# Substitutions in a minibinder against a YlbF family regulator

The target was a YlbF family regulator from Bacillota.

Target sequence: MGGDDVAVATRRDVWLLARELAEAIAETPEVQEYRRTEDAVLADPDAVALIREYEAAKRAVKLSRGRPPEEQKALVERFLAIEERFNAHPVIQAYWNARVALDAFMERINAVVTFPITGETAPRAKGGCGSGSCGCGG

Starting binder sequence: GEEEYRRRLEVFRATLYLAVWYRRRRFKRRVRRIKEENPDPEEAAELIEEEEERFLEEVERAFRELKEEFGIKDEDFEPKRLRLFAFPV

The predicted pose of the binder on its target:
């Protein structure tokens, strides 16, 4: 029978299951820790500003390819100084660790959801670049 | 009622973060592809900036559509949270 004994409910079952998955994801430790640490960052104006400085300095280094070596060196030195402050900020580090964990969790969820279509499972050793530096040079 | 609205808000927040995660993941893949296809760093940088602008627009659109679909009031979700999560790092 098309859709078996749940044919009428199959469209609703898929949609219902999708909503239940979203609700379950919201209750996971990964999402809850992310929300907790996000709230802490947003309550700390110095943390927000430092995150923006870190992003801008990192982008400036990436975009400096092709410029004179002394300019690249100056941008790298500036980034390393900002990175030291970023790495020492406990509110930011908690947030960043939570975001990395959430991203890894979501990659596993995505692999499960797409497996019936692609036939591929989640990459195993991706955790070697689990921070936002997974591109490592790229 | 209020109880149902609170539940909808929780589902909205989770759904929004998933939608943003998908768009950020796609954006990172597009950036990787741009770098592979454009060995000139200045040209790649321009394309990456354009792609970042498109990514942020996609995020804003997803936010507006989900907020409307879930009937979420403006005061119950701050857009700055969206921006923090969307940072493409």
């Amino acid at each position: 029978m098309g859709g078996d004994d749940v044919a009428v409910a199959t469209r609703r079952d898929v949609w219902l299951l999708a909503r239940e998955l979203a609700e379950a994801i919201a209750e996971t430790p990964e999402v809850q820790e992310y929300r907790r640490t996000e709230d802490a960052v947003l309550a700390d104006p110095d943390a927000v500003a430092l995150i923006r400085e870190y992003e801008a300095a990192k982008r400036a280094v990436k975009l400096s390819r092709g410029r004179p070596p002394e300019e690249q060196k100056a941008l790298v030195e500036r980034f390393l100084a900002i990175e030291e402050r970023f790495n020492a900020h406990p509110v930011i580090q908690a947030y960043w660790n939570a975001r990395v964990a959430l991203d890894a969790f979501m990659e596993r969820i995505n692999a499960v959801v797409t497996f019936p279509i692609t036939g591929e499972t989640a990459p195993r050793a991706k955790g070697g670049c689990g921070s936002g530096s997974c591109g490592c040079g790229g | 009622g209020e109880e149902e609205y609170r539940r909808r808000l929780e589902v909205f927040r989770a759904t929004l973060y998933l939608a943003v995660w998908y768009r950020r993941r796609r954006f990172k893949r597009r950036v990787r592809r741009i770098k592979e296809e454009n060995p000139d760093p200045e040209e790649a940088a321009e394309l990456i900036e354009e792609e970042e602008e498109r990514f942020l627009e996609e995020v804003e659109r997803a936010f507006r559509e989900l907020k409307e679909e879930f009937g979420i009031k403006d005061e119950d979700f701050e857009p700055k949270r969206l921006r923090l999560f969307a940072f493409p790092v």

All structures and binding outcomes described here were computed, and none was measured.

## Round 1

R13E, A14Y and L84Y were made in the starting binder. R13 had sat near the like-charged target R35, A14 had no steady contact, and L84 had packed against target V41, L42 and Y95.

The variant ranked far lower and could not be placed reliably. Either tyrosine may have been too bulky, but the cause was not isolated.

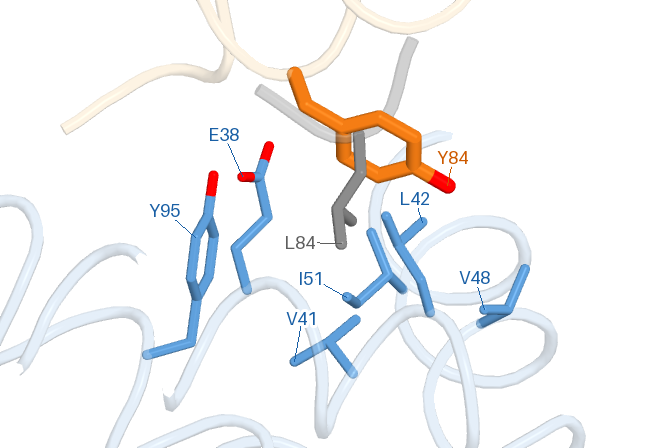
L84Y near target V41, L42 and Y95, with the old side chain gray, the new one orange and target residues blue. Dashes in these pictures mark polar contacts in a single prediction; some don't hold up in repeat predictions, and the text doesn't count them.

## Round 2

The starting design, still the template, received R13D, W21R and P41Y. R13 had neighbored target R35, W21 had lain against target M106, E107 and N110, and P41 had grazed target R65.

Predicted affinity was far lower, with no dependable pose. Losing tryptophan's broad packing surface was one plausible cause.

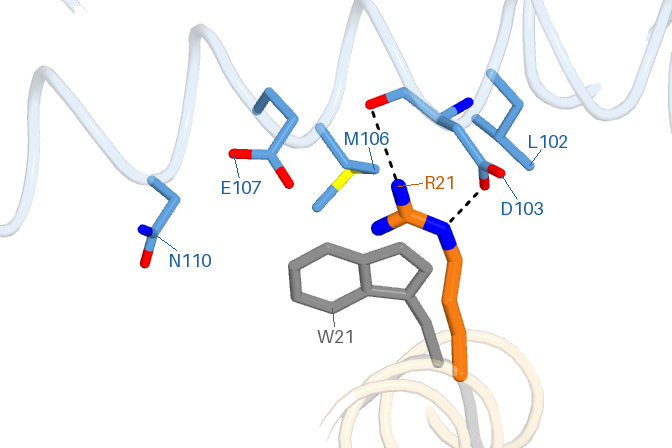
W21R beside target M106, E107 and N110.

## Round 3

W21N was combined with A45F and F85W. W21 had covered the patch around target M106, A45 had lacked a steady partner, and F85 had rested on target Y34.

This design also ranked far lower, and its position was uncertain. Both replacements of W21 fitted a need for a large ring there, though neither was tested alone.

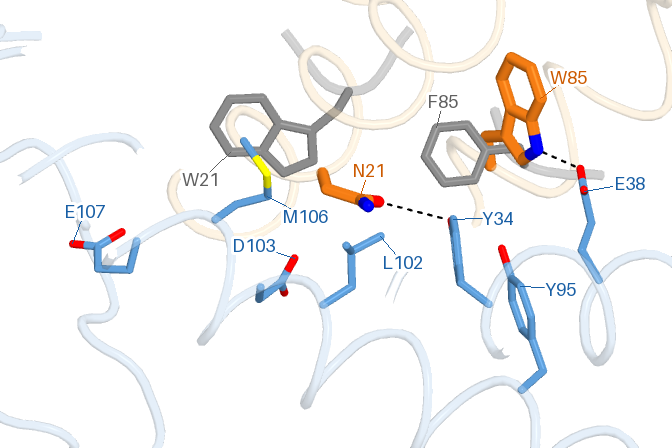
F85W and W21N with target Y34, M106 and E107.

## Round 4

V11A and K35I changed two helix 1 residues that had made no steady contact with the target.

The pair ranked higher and became the template. In a shifted pose, A11 packed against target A22 and E23, and I35 against target K62 and L63. Binder A14 reached target A22 and I25, and binder E10 paired with target R35. The smaller alanine may have let the helices approach, although isoleucine's packing could also have been responsible.

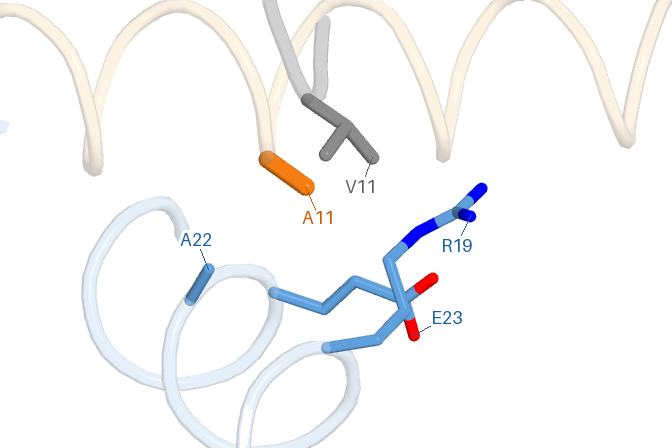
V11A facing target R19, A22 and E23.

## Round 5

Next came R81M, F85K and F87I. R81 had formed salt bridges with target E38 and D39, F85 had packed against target Y34, R99 and L102, and F87 against target R52.

Predicted affinity was lower. M81 kept only target L42, K85 bonded to target Y34 and E38, and I87 moved to target E55. The new polar contacts perhaps failed to repay the lost salt bridges and the packing lost by binder A11 and A14.

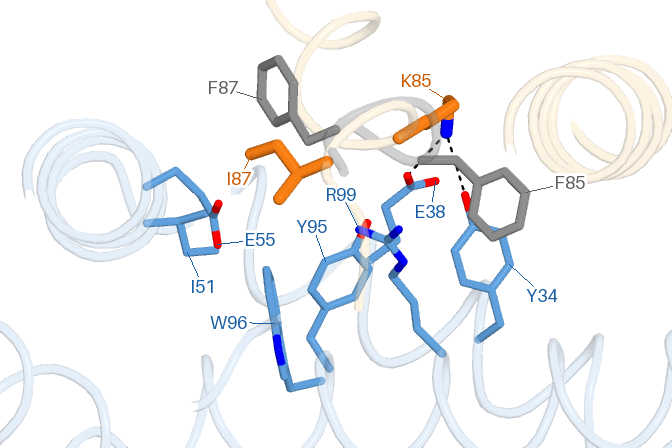
F85K and F87I among target Y34, E38, E55 and R99.

## Round 6

E10A alone was tested, at a helix 1 glutamate that had formed a salt bridge with target R35.

It ranked higher and was carried forward. A10 only brushed target A22 and A26, so new contacts hardly explained the gain. A small, helix-favoring residue may have suited this close approach better than a charged one.

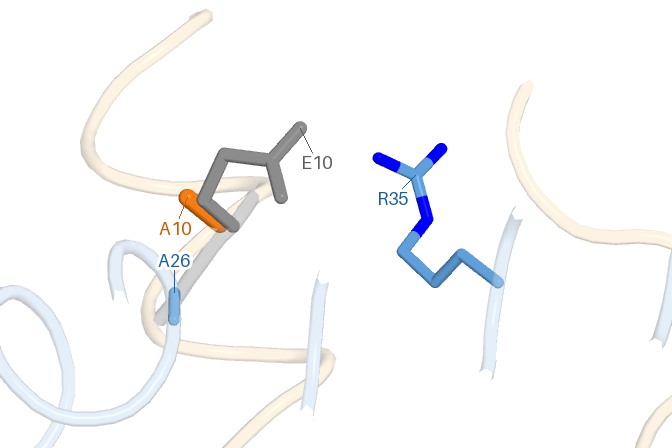
E10A near target A26 and R35.

## Round 7

The substitutions were A45L, F85L and F87M. A45 had skimmed target L63, F85 had packed against target Y34 and L102, and F87 against target I51 and R52.

The design ranked far below the template. The pose shifted: M87 reached target Y54, F86 and W96, L85 kept only its backbone hydrogen bond to target R99, and L45 found no steady partner. Binder A11 and A14 left target A22, a possible source of the loss.

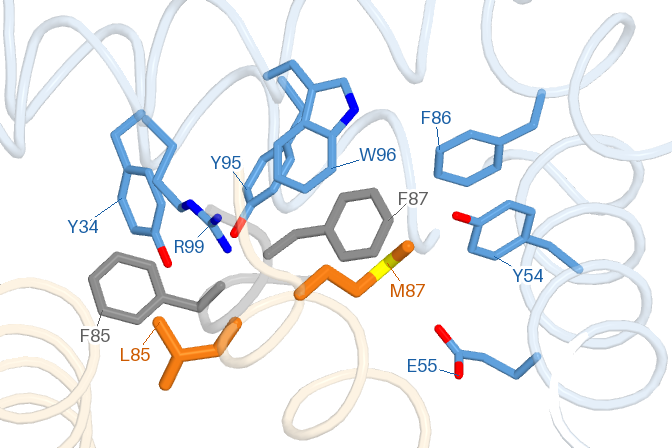
F87M and F85L near target Y34, Y54, F86 and W96, with the old binder laid onto the new pose.

## Round 8

L18P, A45D and P88E were introduced together. L18 had packed against target M106, while A45 had lightly touched target L63, and P88 target E55 and R99.

Predicted affinity was much lower. D45 gained a salt bridge with target R59, and P18 still met target M106, but binder L84 lost its backbone bond to target R99. Proline may have distorted helix 1, and E88 brought a like charge beside target E55.

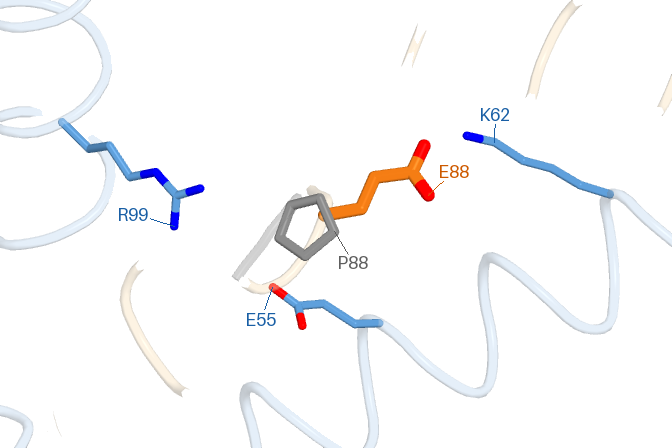
P88E near target E55, K62 and R99.

## Round 9

This round tested R8Y, R24Y and A44V. R8 and A44 had grazed target R19 and L63, respectively. R24 had lain against target R99 and formed a salt bridge with target D103.

The result ranked far lower, without a trustworthy pose. Tyrosine could not replace the charge pairing with target D103, which may have mattered.

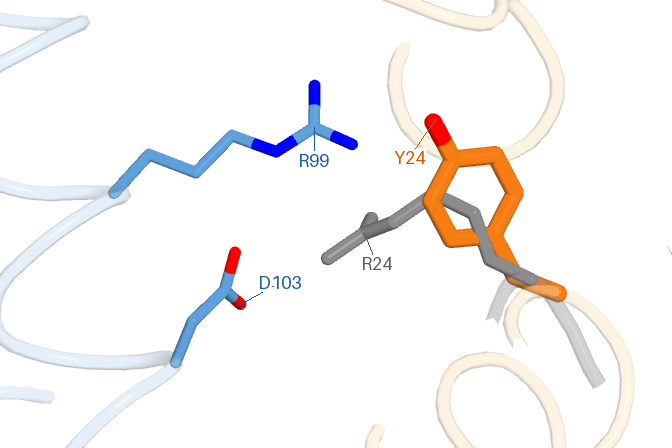
R24Y beside target R99 and D103.

## Round 10

Y17W was paired with F85V. Y17 had packed against target V31, Y34 and R35, and F85 against target Y34 and L102.

Predicted affinity fell far below the template's. W17 met target Y34 and L102, while V85 made only glancing contacts. Binder A11 and A14 again lost target A22, suggesting that helix 1 had been unseated.

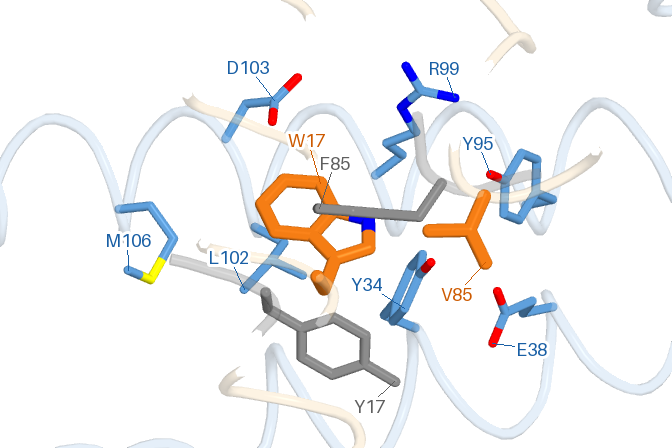
Y17W and F85V around target Y34, E38 and L102.

## Round 11

R7Q, A14L and F87Y followed. R7 had leaned on target E23, A14 had nestled against target A22, I25 and A26, and F87 had contacted target I51 and R52.

The variant ranked far lower. Y87 packed against target I51, Y54, E55 and W96, but Q7 lost contact and L14 only grazed target R35. Leucine was probably too large for the space alanine had filled.

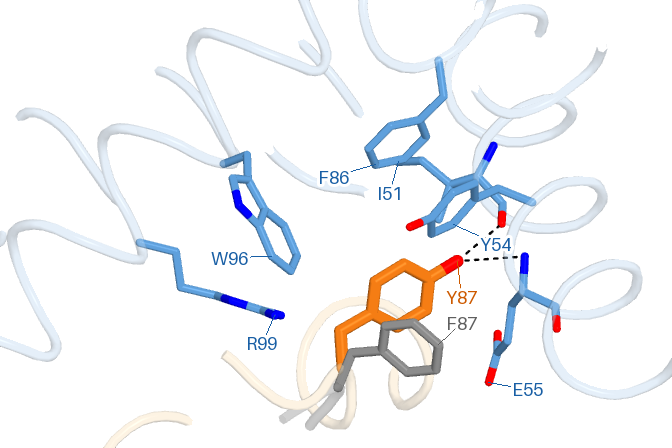
F87Y among target I51, Y54, E55 and W96, with the old binder laid onto the new pose.

## Round 12

The template received R7L, I48T and F70I. The old residues had packed against target E23, L63 and R19, respectively.

Predicted affinity was far lower, and no reliable complex emerged. Weakening several separate packing sites at once may have been too costly.

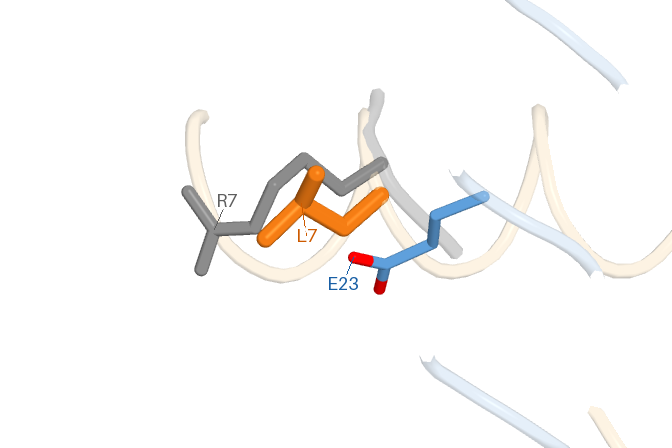
R7L near target E23, with the variant laid onto the earlier design's pose.

## Round 13

L18I was combined with P88N and V89I in the terminal loop. L18 had contacted target M106, P88 had brushed target E55 and R99, and V89 had packed against target Y54, E55 and W96.

This combination ranked far lower. I18 kept target M106, N88 made a backbone hydrogen bond to target E55, and I89 met target I51, Y54, F86 and W96. These contacts did not explain the drop.

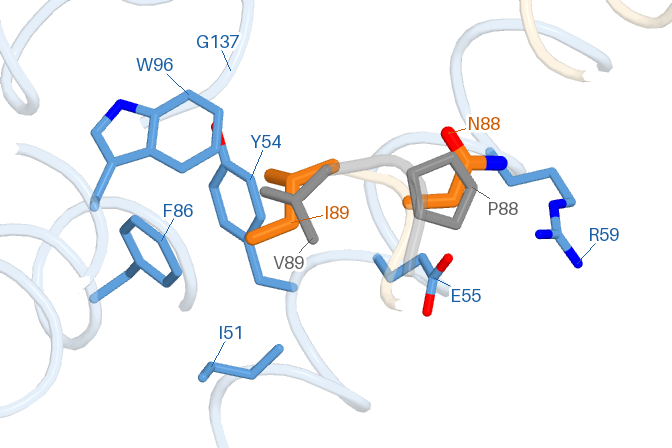
V89I and P88N near target Y54, E55, F86 and W96.

## Round 14

R13E was tried again, with F85M and V89M. R13 had pressed against the like-charged target R35, F85 against target Y34 and L102, and V89 against target Y54, E55 and W96.

Predicted affinity was higher, and this design became the template. E13 formed a salt bridge with target R35, M89 kept valine's partners, and M85 made only light contacts. Binder Y17 gained target L102, D103 and M106. Turning repulsion into attraction plausibly helped, although acids at position 13 had not rescued the different combinations of rounds 1 and 2.

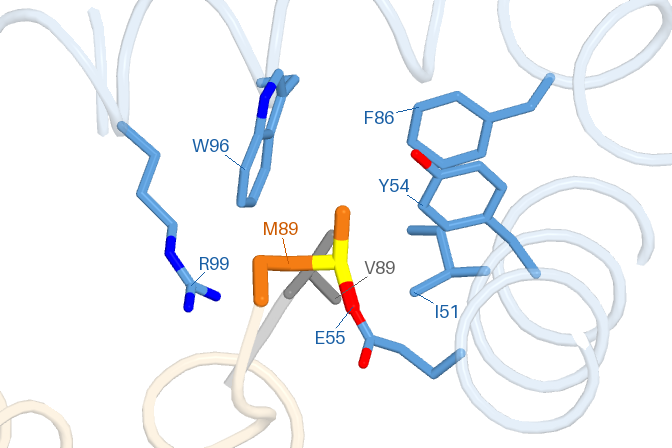
V89M beside target Y54, E55 and W96.

## Round 15

A10E and A11V restored starting residues, alongside F87A. A10 had grazed target A26, A11 had packed against target A22 and E23, and F87 against target I51 and R52.

The design ranked lower. E10 met target R35, V11 kept only target E23, and A87 kept only the backbone bond to target R99. Binder A14 lost target I25. Consistent with rounds 4 and 6, the larger residues probably crowded helix 1's contact face.

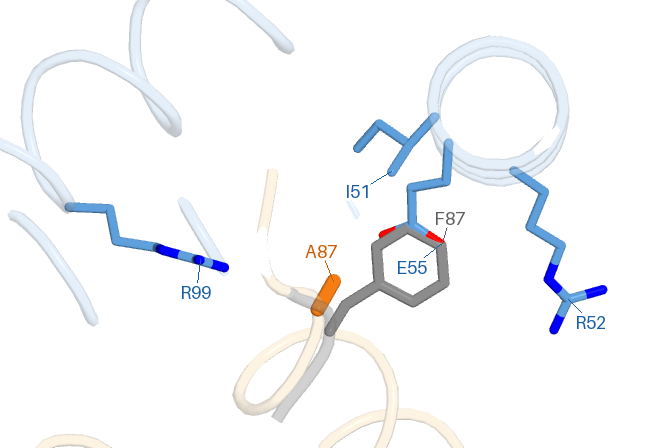
F87A near target I51, R52 and R99.

## Round 16

F87A was combined with E49V and E69I in helix 2. F87 had packed against target I51 and R52, E49 had no steady contact, and E69 had skimmed target R19.

The variant ranked higher and was kept. A87 retained the backbone bond to target R99, V49 brushed target R59 and L63, and I69 had no steady partner. Binder L84 gained target I51, and binder E52 packed against target R59. The ring at 87 thus appeared dispensable, though no substitution could be credited alone.

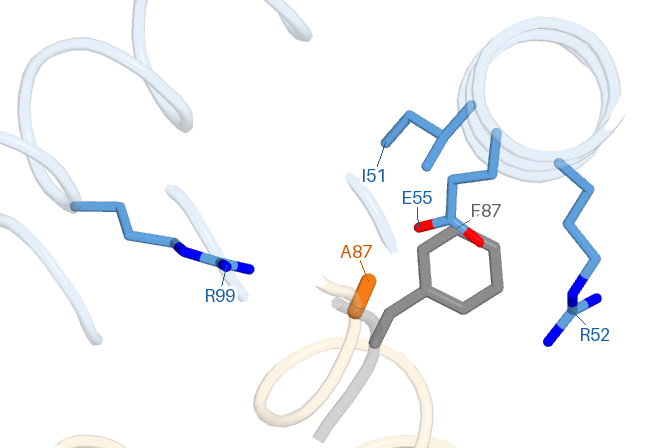
F87A with target I51, R52, E55 and R99.

## What the target favored

The round 16 design was the best overall, ranking far higher than the start with a confidently modelled interface. It carried E10A, V11A, R13E, K35I, E49V, E69I, F85M, F87A and V89M.

Final binder sequence: GEEEYRRRLAAFEATLYLAVWYRRRRFKRRVRRIIEENPDPEEAAELIVEEEERFLEEVERAFRELKEIFGIKDEDFEPKRLRLMAAPM

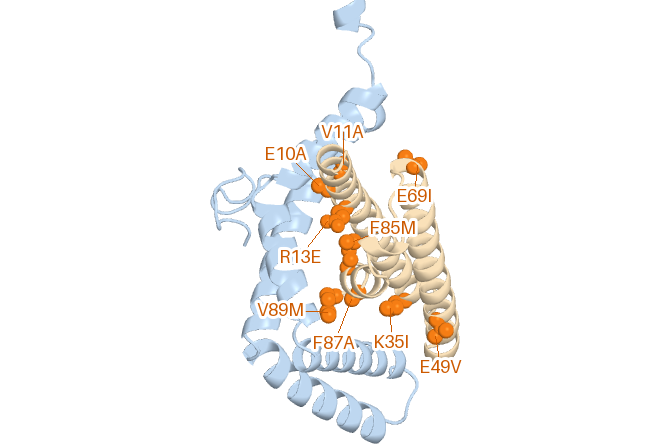
The final complex, with the target pale blue, the binder pale orange and side chains differing from the start as orange spheres.

On binder helix 1, the predictions favored alanines at 10, 11 and 14, facing target A22 to A26, and glutamate at 13 opposite target R35. Further along, they favored keeping Y17, L18 and W21 as large packing residues around target M106, with R24 paired to target D103.

The best design also kept binder I48 against target L63 and F70 against target R19, with salt bridges from binder E52 to target R59 and binder R81 to target E38. Binder L84 filled the hydrophobic patch at target V41, L42, I51 and Y95. The backbones of binder L84 and A87 bonded to target R99, and methionine at 89 suited target F86 and W96.

The predictions argued against bulk at binder positions 10, 11 and 14, proline within helix 1, and replacing W21 or R24. Only E10A was tested singly, so most of these preferences remained inferences from combined substitutions.